# Designing a nanobody against a DUF3006 protein

The target is a DUF3006 domain-containing protein from *Oceanobacillus iheyensis*.

Target sequence: MKGIIDRFEKDFAVILVEEQQKEYVLQKSNLPTGCTINSVVQIDERNGQLHVTLDYQQKKQLQDKATALRKALLNKKNPSKLKRKK

Starting nanobody: QVQLQESGGGLVQAGGSLRLSCAASGRTSDIVVMGWFRKAPGKEREFVAAIKYINDRIYYADSVKGRFAFSRDNAKNTVYLQMNSLKPEDTAVYYCVAVLYLPGSPRDASTYAYWGQGTQVTVSS

Backbone model:
Amino acid sequence: MKGIIDRFEKDFAVILVEEQQKEYVLQKSNLPTGCTINSVVQIDERNGQLHVTLDYQQKKQLQDKATALRKALLNKKNPSKLKRKK
Amino acid sequence: QVQLQESGGGLVQAGGSLRLSCAASGRTSDIVVMGWFRKAPGKEREFVAAIKYINDRIYYADSVKGRFAFSRDNAKNTVYLQMNSLKPEDTAVYYCVAVLYLPGSPRDASTYAYWGQGTQVTVSS
Repeated sequence: MKGIIDRFEKDFAVILVEEQQKEYVLQKSNLPTGCTINSVVQIDERNGQLHVTLDYQQKKQLQDKATALRKALLNKKNPSKLKRKK
Repeated sequence: QVQLQESGGGLVQAGGSLRLSCAASGRTSDIVVMGWFRKAPGKEREFVAAIKYINDRIYYADSVKGRFAFSRDNAKNTVYLQMNSLKPEDTAVYYCVAVLYLPGSPRDASTYAYWGQGTQVTVSS
């Protein structure tokens, strides 16, 4: 199943899994190298263990969507600033 | 892999006290919840107490609330259960439990992947 790293709280990572509508919590040390906030991961629950791997291709797609969303929200917050363009 | 070793069980008179210890070894840095369950003969496993490491919130079964105190040693991978005002009904094998991720209710036995061997607590009248 697919998740996105939502936040870090001290030594812990919180991963959102939209498909299940759940938050998963695990220690940061249990994440693959290179995980940051908004990293897309594949999660597999087996024998009481959570296997987490990076999904680099999906990370790029979701980052592009997040960038577009942040840009859209900024336009709502400061519309006059953006209207000065040209 | 996590290994859990309980200690501190024994025989005690009703109204007495015991302190259980559980030392974790192996992948202890991955633990997110630790706790205690107990099993009395002829009964199902019963939740006793647990702590979530992310916020240090402690959960107790209603039957032990106010009598038992759960604690964790910062420097160690060890949790304790201080059991006061013991009753014959507290007689059981006490198991230390751990899990490496959430979600899962701390009160549900199925949440926990790692179980100790258990330590016997016997409370005499």

All structures and binding effects described here come from computation, and none has been measured.

## The three binding loops

The first candidate, Ile54Leu + Tyr101Gly, is predicted to weaken binding sharply relative to the starting design, our initial baseline. In CDR2, Ile54 (numbered sequentially, not by an antibody scheme) rests against the target's Glu9 and Phe12. In CDR3, Tyr101 lies against the target's Tyr24, Glu45, Gly48, Gln49 and Leu50, and hydrogen-bonds to Glu45. The candidate has no reliable modelled pose. Glycine removes the whole ring, but the paired changes cannot be judged separately here.

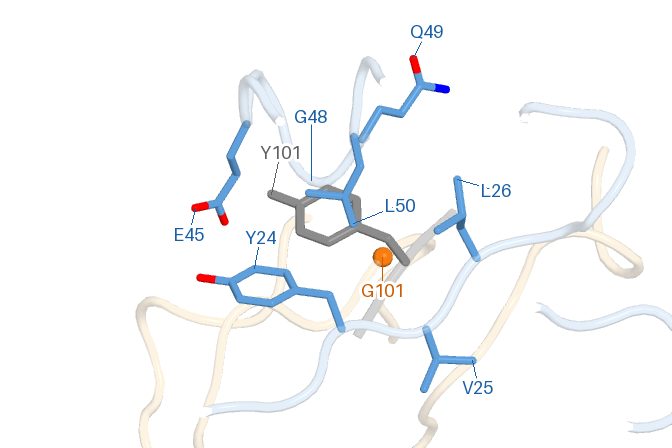
Tyr101Gly near target Tyr24, Glu45 and Leu50, with the old side chain gray, the new one orange and target residues blue. In every panel, a dashed line is a polar contact in that particular model; only those that persist from model to model count as bonds in the text.

Ser29Gly, in CDR1, leaves predicted binding essentially unchanged. Position 29 hydrogen-bonds to the target's Gln27 through its backbone, which glycine can do too. The binder's Arg27 loses its hydrogen bond to target Asn30 at no evident cost. The baseline stays.

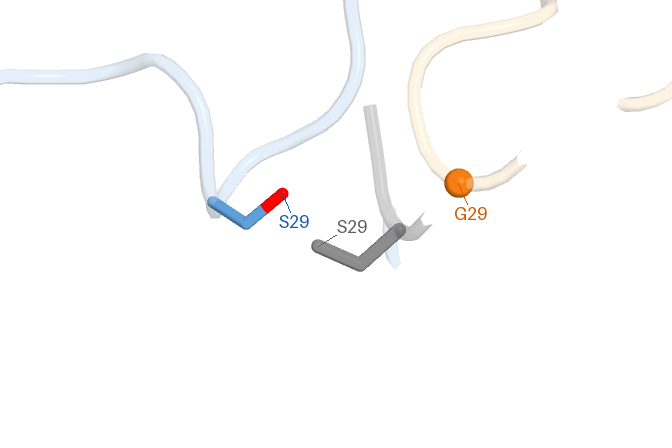
The binder's Ser29Gly beside the target's own Ser29.

Tyr101Val + Ala113Arg is predicted to weaken binding. Valine has neither tyrosine's reach nor its hydroxyl, while arginine brings bulk and charge to the spot where CDR3's Ala113 touches target Gly48. With no dependable pose, either could be responsible.

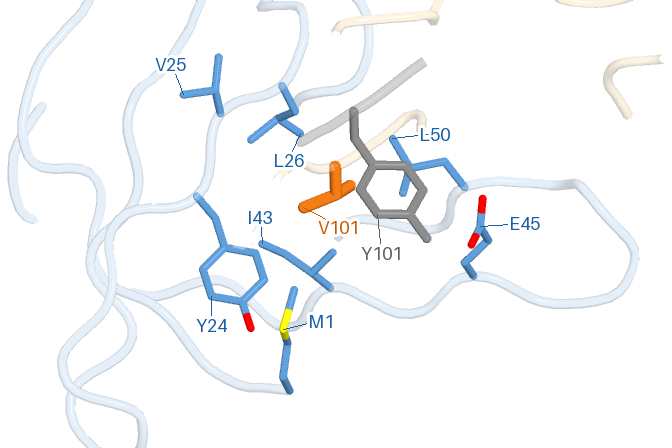
Tyr101Val near target Tyr24, Leu26 and Glu45.

Weaker binding is predicted for Ile54Leu + Tyr114Gly. Besides reshaping the side chain against target Glu9 and Phe12, this removes the CDR3 tyrosine that hydrogen-bonds to target Gln49. The pose is uncertain, and the cost cannot be divided between the changes.

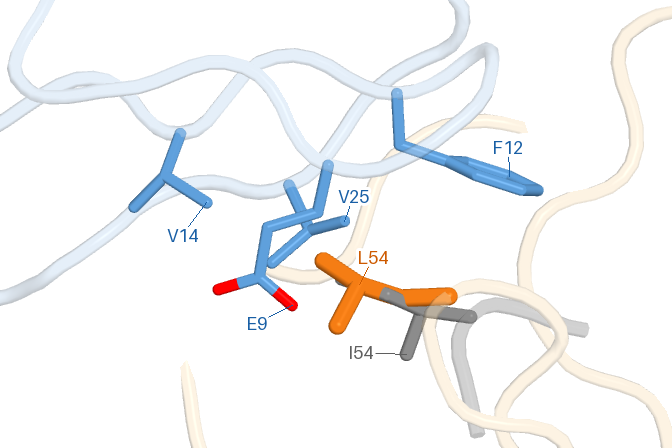
Ile54Leu near target Glu9, Phe12, Val14 and Val25.

## CDR3 and its neighbours on the target's strands

Leu100Phe is predicted to strengthen binding and becomes the baseline. Leucine only grazes the target's Val25 and Leu26; phenylalanine also brushes Gly48 and Gln49. The binder's Pro103 now packs against target Lys22, while Arg27's hydrogen bond and Asp30's packing against target Asn30 disappear. Since the ring's own contacts are light, it may help by adjusting how CDR3 sits.

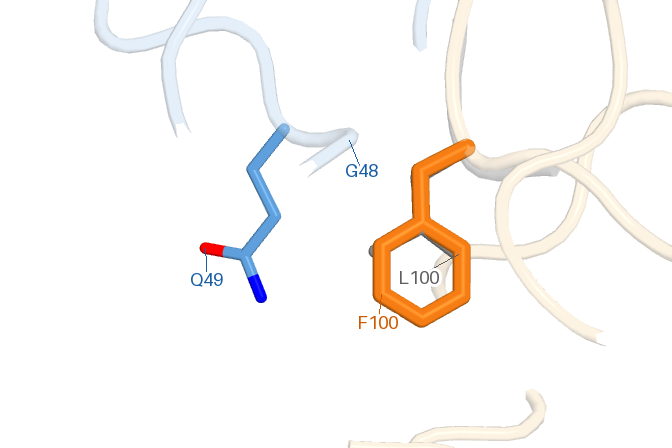
Leu100Phe beside target Gly48 and Gln49.

With Ser29Arg + Tyr101Gln, binding is predicted to weaken greatly. Position 29 uses its backbone to reach target Gln27, so arginine has no obvious job. Glutamine can hydrogen-bond but lacks the broad face that Tyr101 offers target Tyr24 and Leu50. That loss is a plausible cause, though no trustworthy pose emerges.

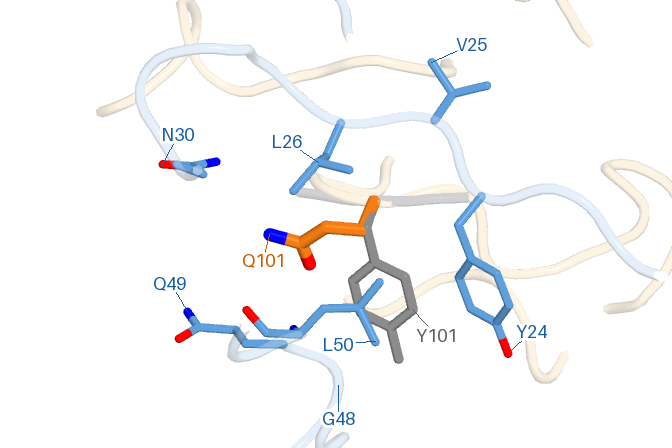
Tyr101Gln near target Tyr24, Gln49 and Leu50.

Tyr53Gln + Tyr114Met is also predicted to weaken binding. In the baseline, CDR2's Tyr53 packs against target Phe12, while Tyr114 now only skims target Asn47 and Gln49. Losing the ring-to-ring contact may matter more, but the changes come together and the model cannot place the binder reliably.

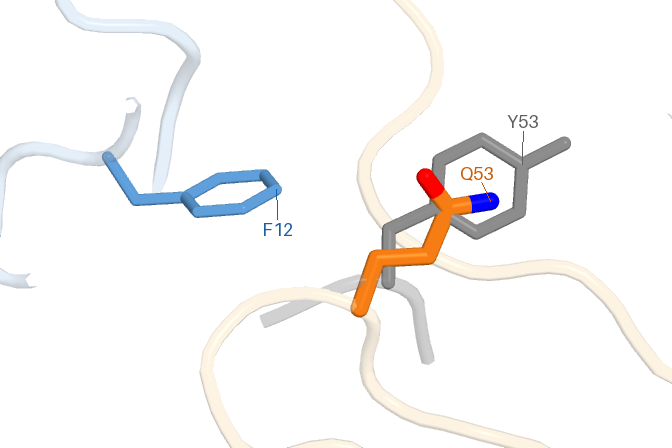
Tyr53Gln beside target Phe12.

For Tyr101Arg + Leu102Ile, the prediction is much weaker binding. Arginine might seem a natural partner for target Glu45, but it is flexible and charged where tyrosine also meets nonpolar surface. Leu102 packs on target Val25 and shares a backbone hydrogen bond with it, an arrangement that isoleucine's branching could disturb. Without a settled pose, both ideas remain conjecture.

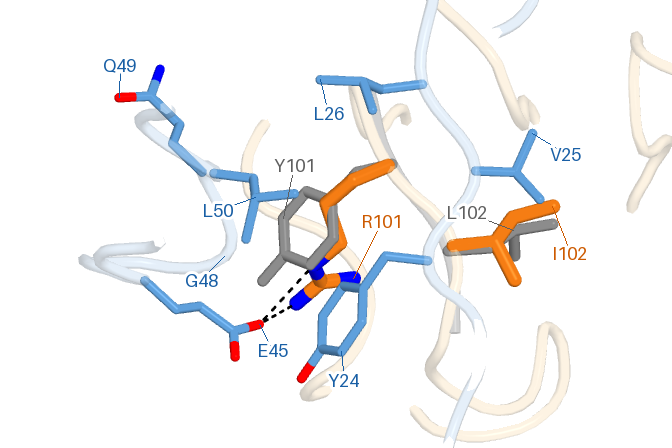
Tyr101Arg + Leu102Ile near target Tyr24, Val25 and Glu45.

## The patches around target Phe12 and Tyr24

Ile54Leu alone is predicted to weaken binding. Leucine keeps isoleucine's contacts with target Glu9, Phe12 and Val25, and adds Val14. Elsewhere, however, the binder loses Asp30's hydrogen bond to target Asn30, Leu102's packing on target Val25 and Pro103's on target Lys22. Moving a branch within the side chain seems to shift the whole fit, so an added local contact need not be a gain.

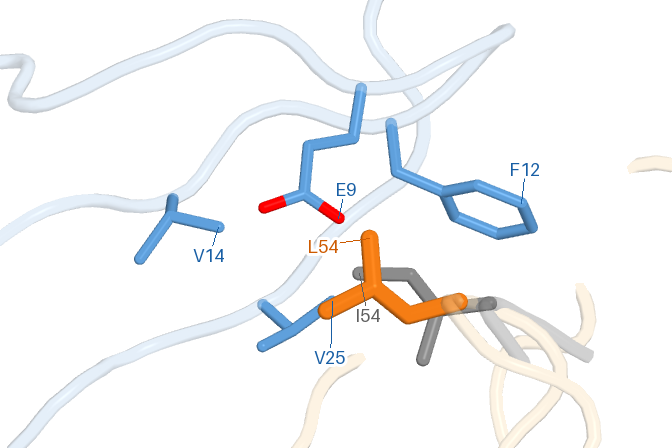
Ile54Leu among target Glu9, Phe12, Val14 and Val25.

On its own, Tyr101Gly is predicted to weaken binding severely. Glycine can supply neither the packing from target Tyr24 across to Leu50 nor the hydrogen bond to target Glu45, and it may loosen the loop. No convincing pose remains. With nothing else changed, this is direct evidence that the model depends on Tyr101.

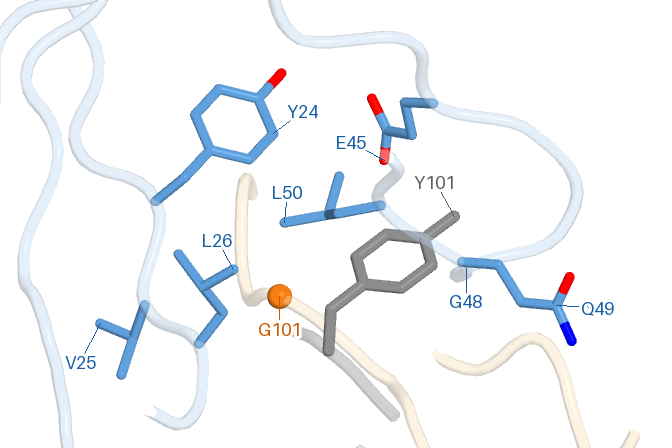
Tyr101Gly near target Tyr24, Glu45, Gly48, Gln49 and Leu50.

Ile54Tyr is predicted to weaken binding, and its pose is unresolved. An aromatic partner for target Phe12 sounds attractive, but the ring may not fit where isoleucine nestles against target Glu9 and Val25. Taken with the leucine result, this suggests a site sensitive to shape.

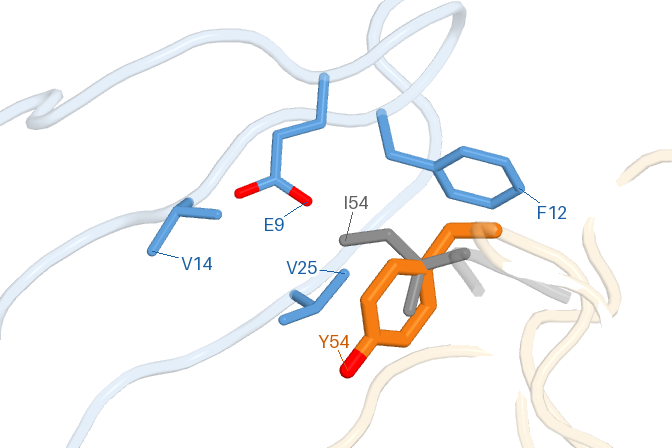
Ile54Tyr near target Glu9, Phe12 and Val25.

Asp30Thr + Tyr101Asn brings a large predicted weakening of binding. CDR1 gives up the aspartate that hydrogen-bonds to target Asn30, and asparagine is probably too short and polar to cover Tyr101's patch. There is no reliable pose, and threonine's share of the loss is unknown.

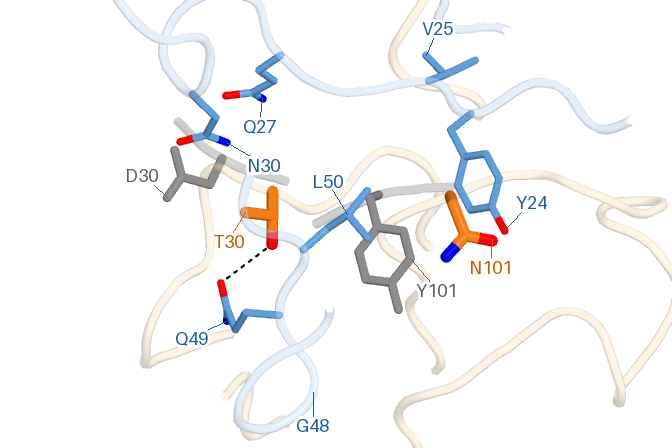
Asp30Thr + Tyr101Asn near target Asn30, Tyr24 and Leu50.

## The edge at target Gln49

Phe100Tyr makes no appreciable difference to predicted binding, so phenylalanine stays. Tyrosine packs against target Gln49, which phenylalanine only brushes, but the extra hydroxyl brings no apparent benefit.

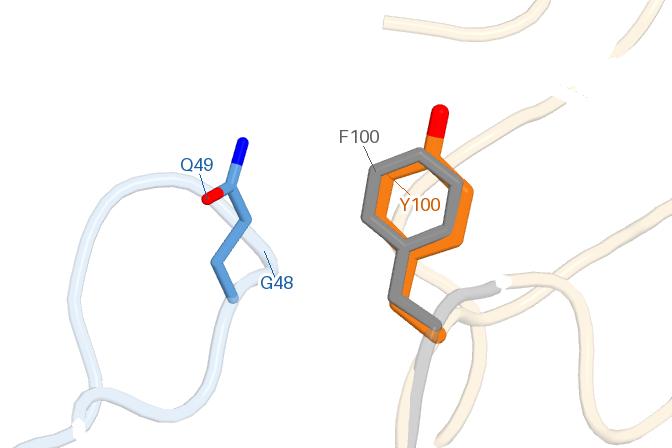
Phe100Tyr beside target Gly48 and Gln49.

Phe100Ile is predicted to weaken binding. Isoleucine also packs against target Gln49, yet Leu102 loses its packing on target Val25, and Pro103 on target Lys22. Both aromatic residues fare better at position 100 than leucine or isoleucine, perhaps because a flat ring supports the loop better.

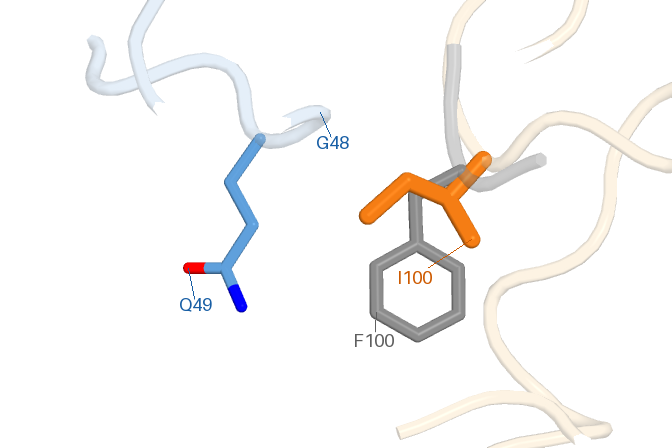
Phe100Ile beside target Gly48 and Gln49.

## Across the face from target Phe12 to Tyr24

Binding is predicted to weaken with Tyr53Arg. Arginine still lies against target Phe12, but CDR1's Ile31 loses its backbone hydrogen bond to target Gln27. Tyrosine's rigid ring may help hold the neighbouring loop in position.

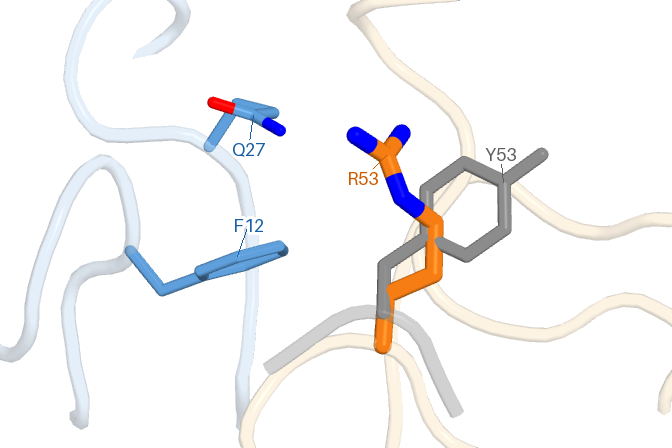
Tyr53Arg with target Phe12 and Gln27.

Met34Ser + Pro103Ser is predicted to strengthen binding greatly, and both changes enter the baseline. Position 34, in CDR1, makes no steady target contact before or after. Ser103 keeps proline's contact with target Tyr24 but drops Lys22, and Leu102 no longer packs on target Val25. These contacts do not explain the gain. Replacing proline may free the backbone, or a smaller residue 34 may let the loops settle differently, but neither change is tested alone.

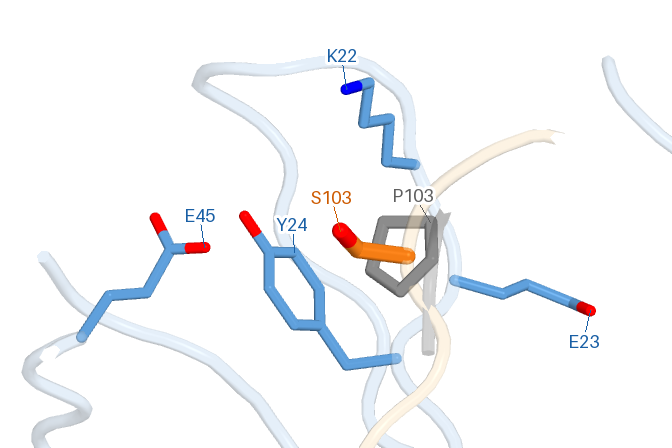
Pro103Ser near target Lys22, Glu23, Tyr24 and Glu45.

Asp30Thr + Tyr101Leu is predicted to weaken binding substantially. Threonine only grazes target Gln27 and Asn30, losing aspartate's hydrogen bond. Leucine packs against target Tyr24 and Leu26 but has no hydroxyl for Glu45. The binder's Phe100 takes up packing against target Glu45, Gly48 and Leu50, covering part of Tyr101's former patch, apparently without making up for the paired losses.

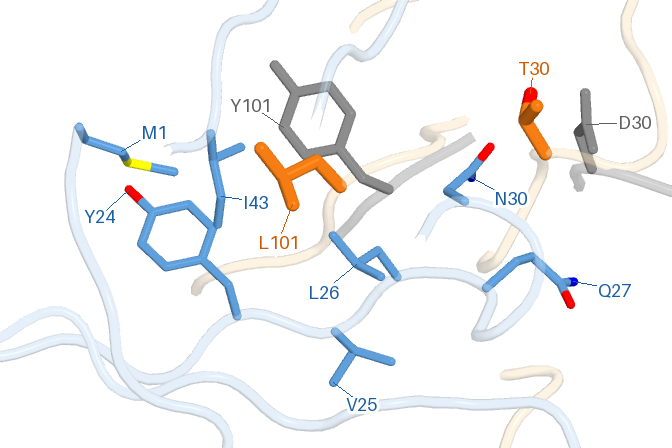
Asp30Thr + Tyr101Leu near target Gln27, Asn30, Tyr24 and Leu26.

## The whole interface

The best design carries Met34Ser + Leu100Phe + Pro103Ser. It is predicted to bind much more strongly than the start, with moderate confidence in the modelled interface.

Final nanobody: QVQLQESGGGLVQAGGSLRLSCAASGRTSDIVVSGWFRKAPGKEREFVAAIKYINDRIYYADSVKGRFAFSRDNAKNTVYLQMNSLKPEDTAVYYCVAVFYLSGSPRDASTYAYWGQGTQVTVSS

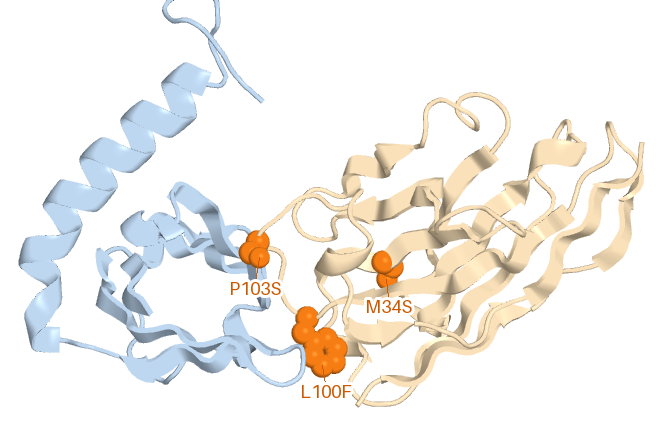
The final complex, with the target pale blue, the binder pale orange and side chains that differ from the start as orange spheres.

## What this target wants

Above all, the predictions favor tyrosine at binder position 101, covering target Tyr24, Gly48, Gln49 and Leu50 while hydrogen-bonding to Glu45. Every candidate replacing it fares worse, though only glycine is tested alone. Beside it, they favor an aromatic residue at 100, and serines at 34 and 103 as a pair.

Around target Phe12, the favored residues are Tyr53 and Ile54, with the binder's Val32 packing alongside. Backbone hydrogen bonds complete the modelled interface, from binder residues 29 and 31 to target Gln27 and from Leu102 to target Val25. Position 29 tolerates glycine, while the separate value of Asp30, Leu102, Ala113 and Tyr114 remains untested.

The predictions argue against removing Tyr101, or using leucine or isoleucine at 100, arginine at 53, or leucine or tyrosine at 54. A replacement can keep or even add local contacts and still lower predicted affinity, so check what happens across the rest of the interface.